# Substitutions in a nanobody against an S1 motif domain-containing protein

The target was an S1 motif domain-containing protein from Actinomycetes.

Target sequence: MSDLTPRRVRGTVTRHEPYGFYVDFGEKAEGVVVVTMVAQDSSESNPPFPAVGAVIDAVLLGYTEIGGEPRLSVRPQDFESLDE

Starting nanobody, numbered sequentially rather than by an antibody scheme: QVQLQESGGGTVQPGGSLKLSCSAAPEIYSRAELMGWFRQAPGQEREFVAGIAMRNGNTYYADSVKGRFTISRDNAMNAVYLQMNSVKAEDTAVYYCAAVDKSGGNSGGGPFAYWGQGTQVTVSS

The predicted pose of the binder on its target:
């Protein structure tokens, strides 16, 4: 039993920022995938984000303490951690 | 204590240059995944300016500043910098240093858990 147990969610990309992208996955607040939570490629300075409007899967890592905003990841290792 | 502190703000002529500094508390610097700069002009929403990923040094810029501003860091000084070149009137704003916490810690503004108090940059002739 965990108050911050990661889980898979599915949502729609709503907007891009240089530091990441936002996802509406049905909760009150949009979740954010920070650029460091996208699959790493050491040769890439601007990792490709899913298109605005795309439906994607992500891992809900938790919520920020003050704003309660969901933080998401699309890193493969975070998905793999769910299968364990 | 102060977690993030900006310095280097001031008045600069159009086309001129200015360098901003952000000094981070050691525990904040060591936990940051991404550090960067936002700015806010009167009557405007706060907007992202530039960021640097602490693990690999990758940099990210708003389209409005690409080619003019450069973000950098000094791990020995626990600091990040914003070199502002070819400044324009629209660059006038309060500039804030901010950090994304590795642990998903406290945030008062999206994924950025820590914020400085801001430093004013004024571009005027």
């Amino acid at each position: 039993m965990s108050d911050l147990t990661p889980r898979r969610v599915r949502g729609t990309v709503t907007r891009h920022e240089p530091y990441g992208f936002y996802v509406d996955f049905g909760e009150k607040a949009e979740g954010v995938v920070v650029v460091t939570m996208v699959a790493q490629d050491s040769s890439e300075s601007n990792p490709p984000f899913p298109a605005v409007g795309a439906v994607i899967d992500a891992v809900l890592l938790g919520y920020t303490e003050i704003g309660g905003e969901p933080r998401l990841s699309v890193r493969p290792q975070d998905f793999e951690s769910l299968d364990e | 204590q102060v977690q993030l502190q900006e310095s280097g703000g001031g008045t600069v002529q159009p086309g001129g240059s200015l360098k901003l500094s952000c000094s981070a508390a050691p525990e904040i610097y060591s936990r940051a995944e991404l550090m960067g700069w936002f700015r806010q002009a009167p009557g405007q929403e706060r907007e992202f300016v530039a960021g640097i990923a602490m693990r690999n040094g990758n940099t990210y810029y708003a389209d409005s500043v690409k080619g003019r501003f450069t973000i950098s860091r000094d791990n020995a000084m626990n600091a990040v910098y914003l070199q502002m070149n070819s400044v324009k009137a629209e660059d006038t704003a309060v500039y804030y240093c901010a950090a994304v916490d590795k642990s998903g810690g406290n945030s008062g503004g999206g994924p950025f858990a820590y914020w400085g108090q801001g430093t004013q940059v004024t571009v005027s002739s």

Nothing here was measured; every structure and outcome is a computed prediction.

## Gly104Glu and Pro111Tyr

In the binder's CDR3 loop, Gly104 grazed target Thr64 and Arg71, while Pro111 rested against target Tyr19, Val32 and Val34. With both replaced, predicted binding was reduced. No reliable pose emerged, so contacts could not explain the loss.

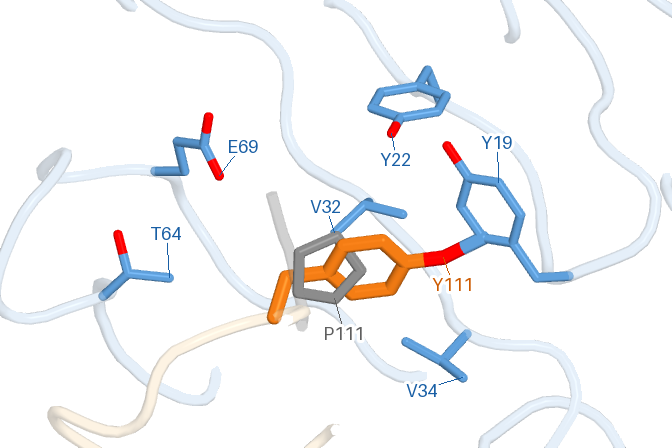
Pro111Tyr near target Tyr19, Val32 and Val34, with the old side chain gray, the new one orange and target residues blue. Each close-up shows one of several predicted models, with close polar atoms joined by dashes; the description keeps to bonds found in a majority of the models.

## Asn58Leu

Binder Asn58, in CDR2, had no lasting target contact. Leucine left predicted binding unchanged and was not kept. It reached target Glu44, a charged partner that probably offered a hydrophobic side chain little.

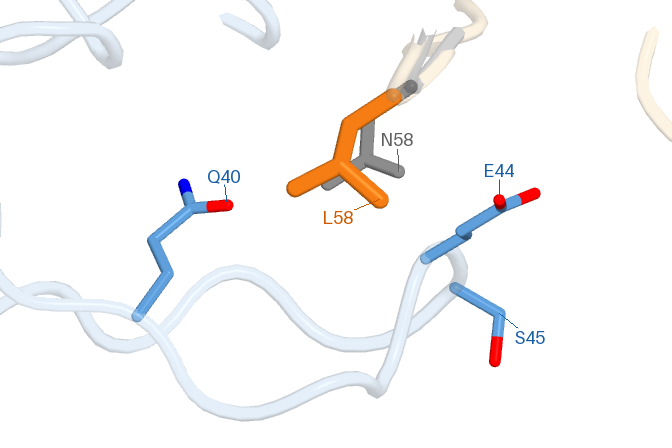
Asn58Leu with target Gln40, Glu44 and Ser45.

## Ala32Ile, Gly104Val and Asn106Asp

Binder Ala32, in CDR1, had no steady partner; Gly104 brushed target Thr64 and Arg71, and Asn106 lay against target Ile66. Predicted affinity was higher, and this candidate became the parent sequence. Val104 met target Leu61, Gly62, Tyr63 and Arg71, while Ile32 and Asp106 made no persistent contacts. Valine's added packing was a plausible cause, though it was not tested alone.

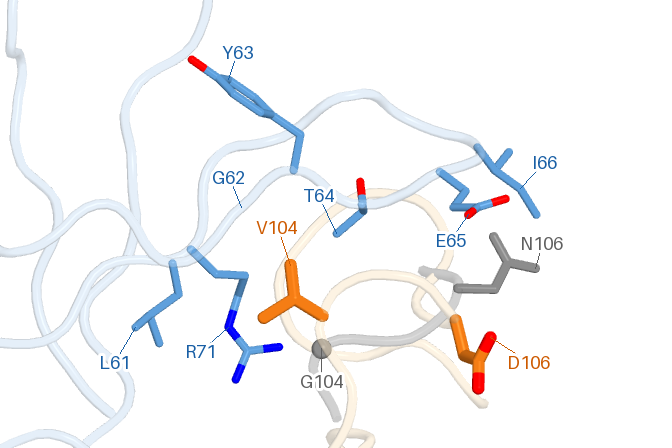
Gly104Val and Asn106Asp with target Leu61 through Ile66 and Arg71.

## Tyr60Arg and Phe112Met

Binder Tyr60, in CDR2, touched target Pro18 and Val35, and Phe112, in CDR3, touched target Tyr19. Together the substitutions were predicted to be very harmful. There was no trustworthy pose to inspect, but removing two aromatic rings may have undermined hydrophobic packing.

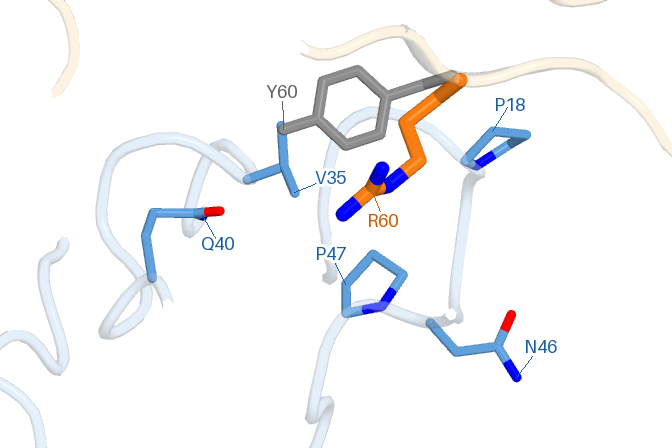
Tyr60Arg laid onto the parent's pose, near target Pro18, Val35 and Asn46.

## Ser107Asn, Gly109Glu and Phe112His

Within CDR3, Ser107 sat against target Thr64, Gly109 skimmed target Glu69, and Phe112 leaned on target Tyr19. Predicted binding was sharply reduced. The binder shifted, none of the new residues held a contact, and its Gly110 lost a backbone hydrogen bond to target Glu69. New hydrogen bonds from CDR2 did not compensate. Charge repulsion from Glu109 or the more polar ring at 112 may have contributed.

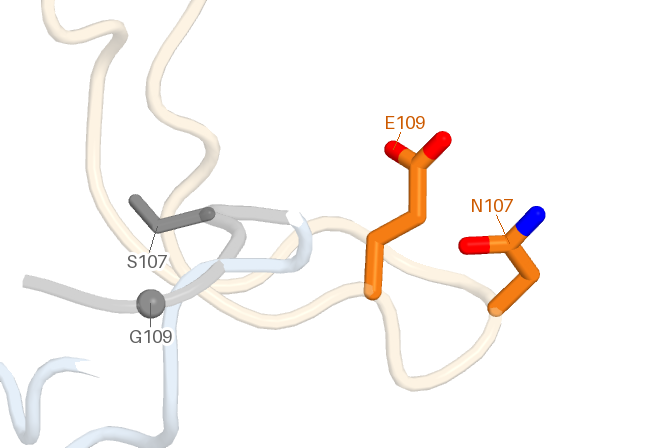
Ser107Asn and Gly109Glu, with the old binder laid onto the new pose.

## Val104Asp, Gly109Ser and Pro111Gly

Binder Val104 covered target Leu61 through Tyr63 and Arg71, Gly109 grazed target Glu69, and Pro111 met target Val32. This candidate's predicted affinity was far lower. The pose moved, Asp104 found no steady partner, Ser109 and Gly111 made only faint contacts, and hydrogen bonds to target Thr36 and Glu69 disappeared. Losing two nonpolar side chains probably unseated the loop.

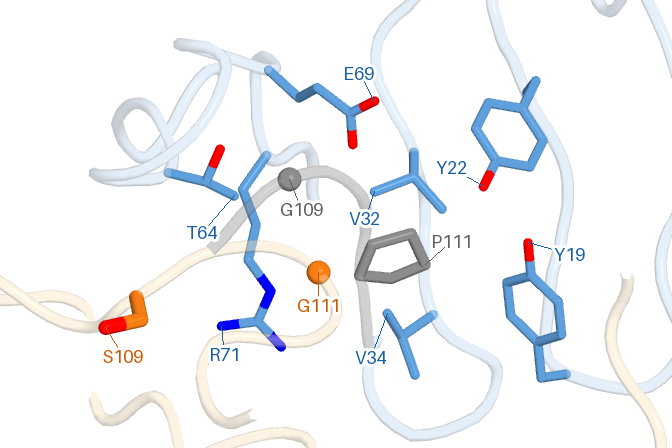
Pro111Gly and Gly109Ser with target Val32, Val34, Glu69 and Arg71.

## Gly105Ser

Binder Gly105, in CDR3, lightly touched target Tyr63 and Glu65. Serine was predicted to be harmless but no help, and the parent sequence stayed. It only brushed target Thr64 and Arg71, apparently trading one marginal contact for another.

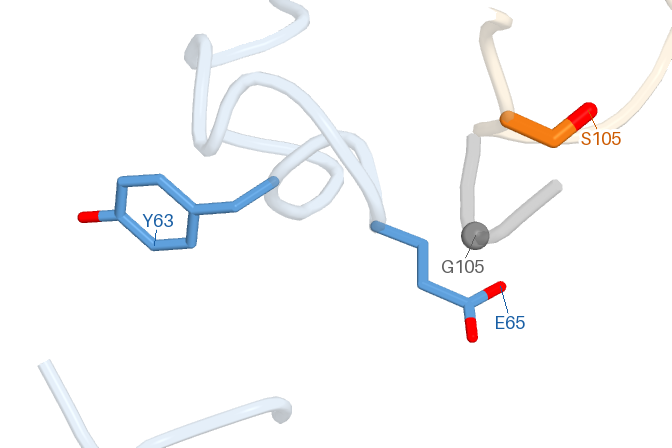
Gly105Ser with target Tyr63 and Glu65.

## Gly105Arg

The same glycine, beside target Tyr63 and Glu65, next became arginine. Predicted binding was improved, and the substitution was carried forward. Arg105 merely grazed target Glu65 and Arg71, but its neighbor Asp106 gained hydrogen bonds to target Thr64 and the backbone of target Ile66. Arginine may have helped position the loop, perhaps through attraction to Glu65.

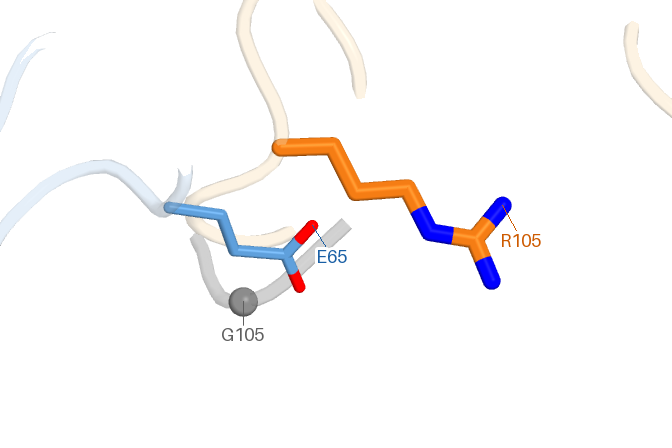
Gly105Arg near target Glu65, with the old binder laid onto the new pose.

## Gly110Asp

The backbone of binder Gly110, in CDR3, formed a hydrogen bond to target Glu69. Aspartate was predicted to diminish binding greatly. That bond vanished, as did those from binder Asp106 to target Thr64 and Ile66. Adding a side chain probably distorted the loop, and this one also brought like charges together.

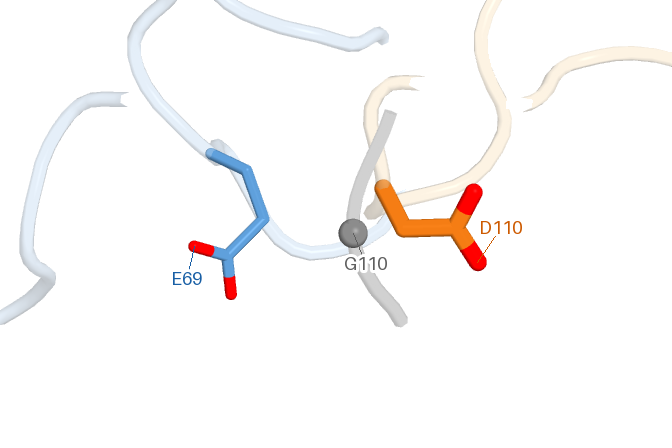
Gly110Asp beside target Glu69.

## Arg105Pro

Binder Arg105 had only glancing contact with target Glu65 and Arg71. With proline there, predicted affinity was much lower. Pro105 packed against target Arg71, but binder Val104 lost that contact and Asp106 lost its bonds to target Thr64 and Ile66. Proline's restricted backbone likely held its neighbors out of place.

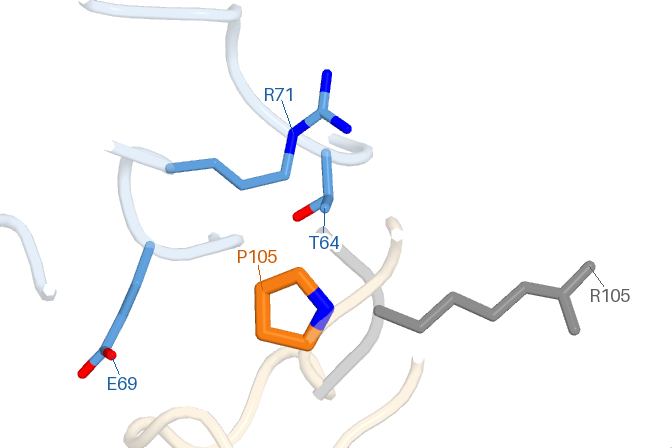
Arg105Pro near target Thr64, Glu69 and Arg71, with the old binder laid onto the new pose.

## Tyr60Leu and Ser103Tyr

Binder Tyr60 lay against target Pro18, Val35 and Asn46, while Ser103, in CDR3, bonded through its backbone to target Arg71. The pair was predicted to be harmful. Leu60 exchanged target Pro18 for Tyr19 and kept its other partners, whereas Tyr103 lost the hydrogen bond. Either the missing ring at 60 or the bulk at 103 could have been responsible.

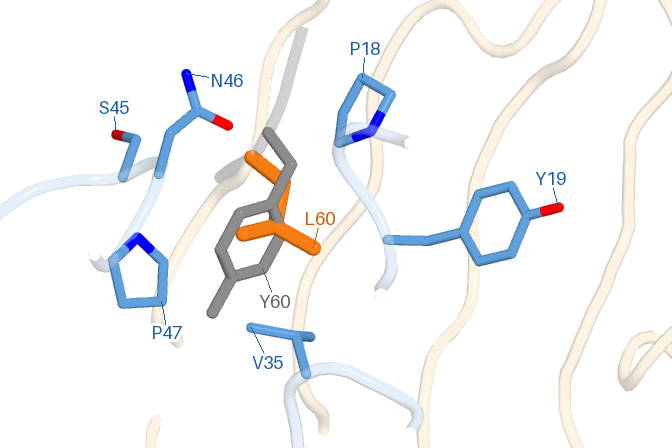
Tyr60Leu with target Pro18, Tyr19, Val35 and Asn46.

## Arg55Glu and Arg105Gly

Binder Arg55, in CDR2, sat near the like charge of target Arg75, and Arg105 skimmed target Glu65 and Arg71. Predicted binding was reduced. Glu55 formed no lasting salt bridge, while Gly105 made a backbone hydrogen bond with target Glu65. Undoing the earlier gain at 105 may have outweighed any relief of repulsion.

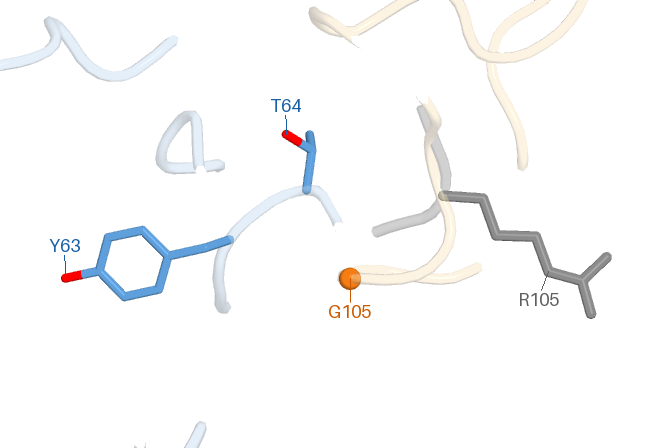
Arg105Gly near target Tyr63 and Thr64, with the old binder laid onto the new pose.

## Gly110Lys

This candidate put a positive charge at binder Gly110, whose backbone bonded to target Glu69. Predicted affinity was lower, though less severely than with aspartate. Lysine scarcely reached Glu69, and the backbone bond was lost along with hydrogen bonds from binder Asp106. Since both charges disrupted these bonds, the loop probably depended on glycine's small size or backbone freedom.

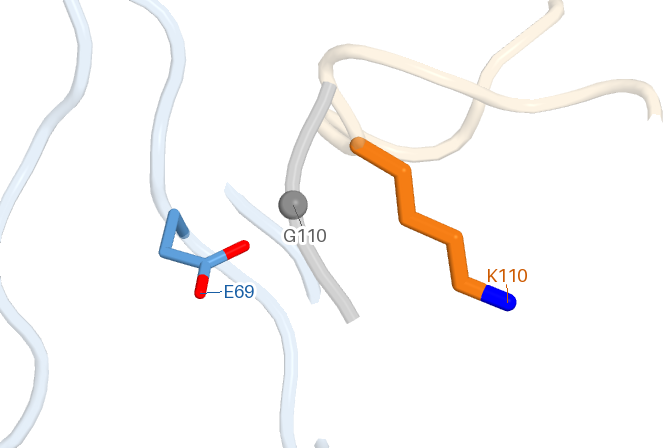
Gly110Lys near target Glu69, with the old binder laid onto the new pose.

## Ser103Gly

Binder Ser103 held target Arg71 through a backbone hydrogen bond. Glycine was predicted to boost binding and entered the parent sequence. The bond survived, binder Tyr60 gained a hydrogen bond to target Gln40 and contact with Ser45, and binder Val104 traded target Arg71 for Glu65. Extra flexibility may have let the binder settle more closely.

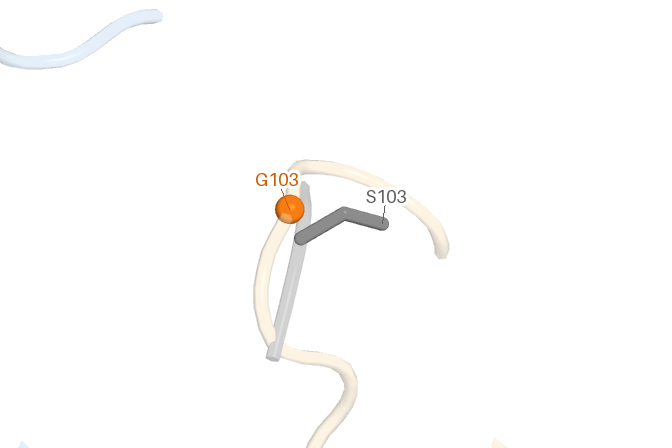
Ser103Gly in the binder.

## Pro111Trp

Binder Pro111 nestled among target Tyr19, Val32 and Val34. Tryptophan greatly reduced predicted binding. It reached target Tyr22, Gly31, Val32 and Glu69 through Arg71, but left Tyr19 and Val34, and CDR2 lost its hydrogen bonds to target Gln40. The large ring seemingly fitted this patch poorly despite its wider reach.

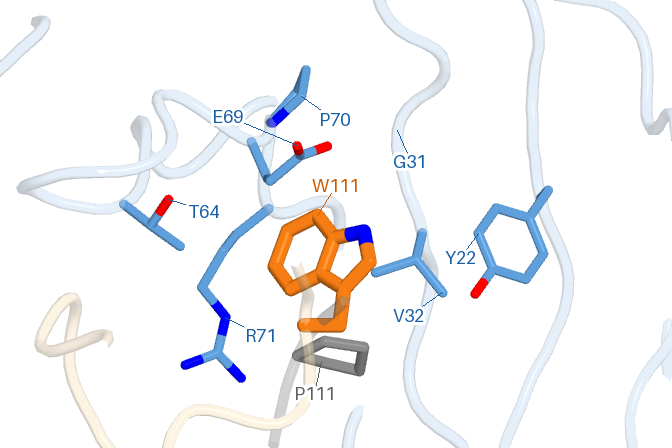
Pro111Trp with target Tyr22, Val32, Glu69 and Arg71.

## Ser107Lys

Binder Ser107 made only slight contact with target Ile66. Lysine was predicted to be strongly harmful. It found no stable partner, binder Val104 lost a backbone bond with target Glu65, and CDR2 lost contacts with target Gln40 and Ser45. Serine's own contact did not explain so large an effect; it may have supported the loop's shape.

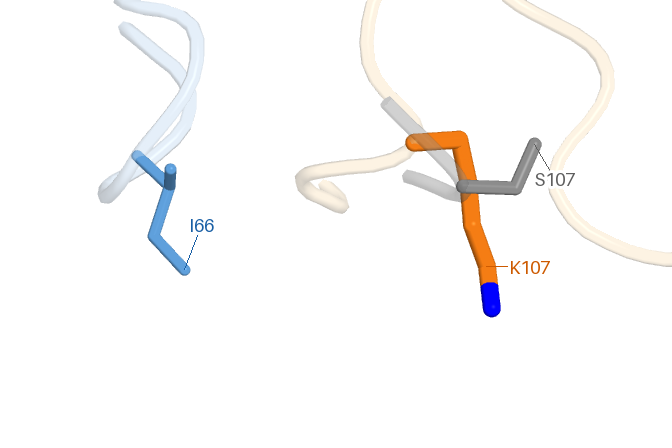
Ser107Lys beside target Ile66.

## Leu34Phe, Arg55Gly and Gly109Tyr

Binder Leu34, in CDR1, touched target Val35, Arg55 lay near target Arg75, and Gly109 brushed target Glu69. The combination was predicted to diminish binding. Phe34 added contact with target Tyr19, Gly55 and Tyr109 had no steady partners, and binder Asn58 and Tyr60 lost their bonds to target Gln40. The larger ring at 34 or a looser backbone at 55 might have displaced CDR2.

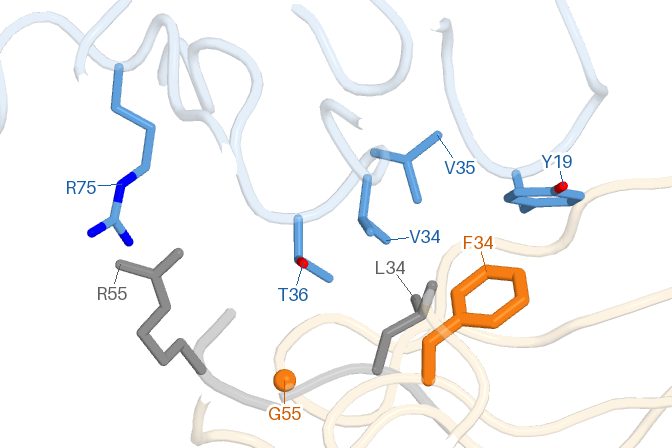
Leu34Phe and Arg55Gly with target Tyr19, Val35 and Arg75.

## Arg55Ala and Val104Leu

Binder Arg55 still faced target Arg75, while Val104 contacted target Gly62, Tyr63 and Glu65. Predicted binding was improved, making this candidate the parent sequence. Leu104 kept the backbone bond with Glu65 and packed against target Gly62, Tyr63 and Arg71; Ala55 had no persistent contact. Longer hydrophobic reach, relief of charge repulsion or both could account for the gain.

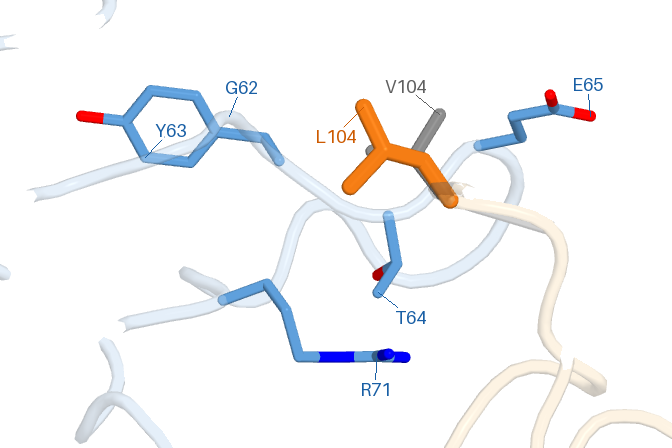
Val104Leu with target Gly62, Tyr63, Glu65 and Arg71.

## Gly109Tyr

Binder Gly109, which grazed target Glu69, was now replaced alone. Predicted binding was essentially unchanged, and tyrosine was not retained. It made no steady contact, and its tolerance here suggested that the earlier loss with Leu34Phe and Arg55Gly came from one or both of those substitutions.

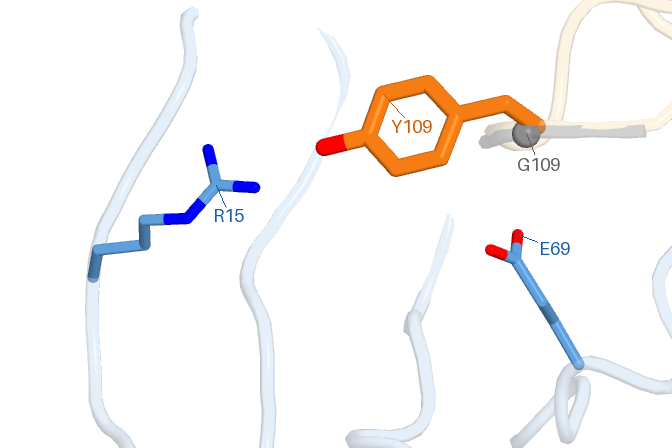
Gly109Tyr with target Arg15 and Glu69.

## The resulting design

The best design carried Ala32Ile, Arg55Ala, Ser103Gly, Gly104Leu, Gly105Arg and Asn106Asp. Its predicted binding was greatly improved over the start, and its interface was modelled with confidence.

Final sequence: QVQLQESGGGTVQPGGSLKLSCSAAPEIYSRIELMGWFRQAPGQEREFVAGIAMANGNTYYADSVKGRFTISRDNAMNAVYLQMNSVKAEDTAVYYCAAVDKGLRDSGGGPFAYWGQGTQVTVSS

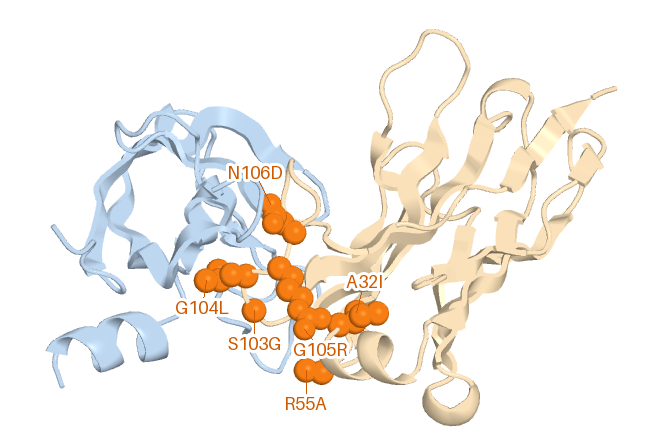
The final complex, with the target pale blue, the binder pale orange and side chains that differ from the start as orange spheres.

## What the target wants from a binder

The predictions favored hydrophobic cover over target Pro18, Tyr19, Val32, Val34 and Val35. The binder supplied it through framework Phe38 and Phe48, together with Leu34, Tyr60, Phe112 and a compact Pro111, while its Glu33 hydrogen-bonded to target Thr36.

Along target Gly62 through Gly67, the favored CDR3 placed an aliphatic side chain at 104 and an aspartate at 106, which bonded to target Thr64 and the following backbone. Glycine at 103 and 110, arginine at 105 and serine at 107 seemed to support that arrangement. Alanine at 55 avoided a like charge near target Arg75, although its benefit was never isolated.

The predictions argued against binder proline at 105, lysine at 107, either charge at 110 and tryptophan at 111. Replacing the binder's Tyr60 or Phe112 was also disfavored, though tested only alongside other substitutions.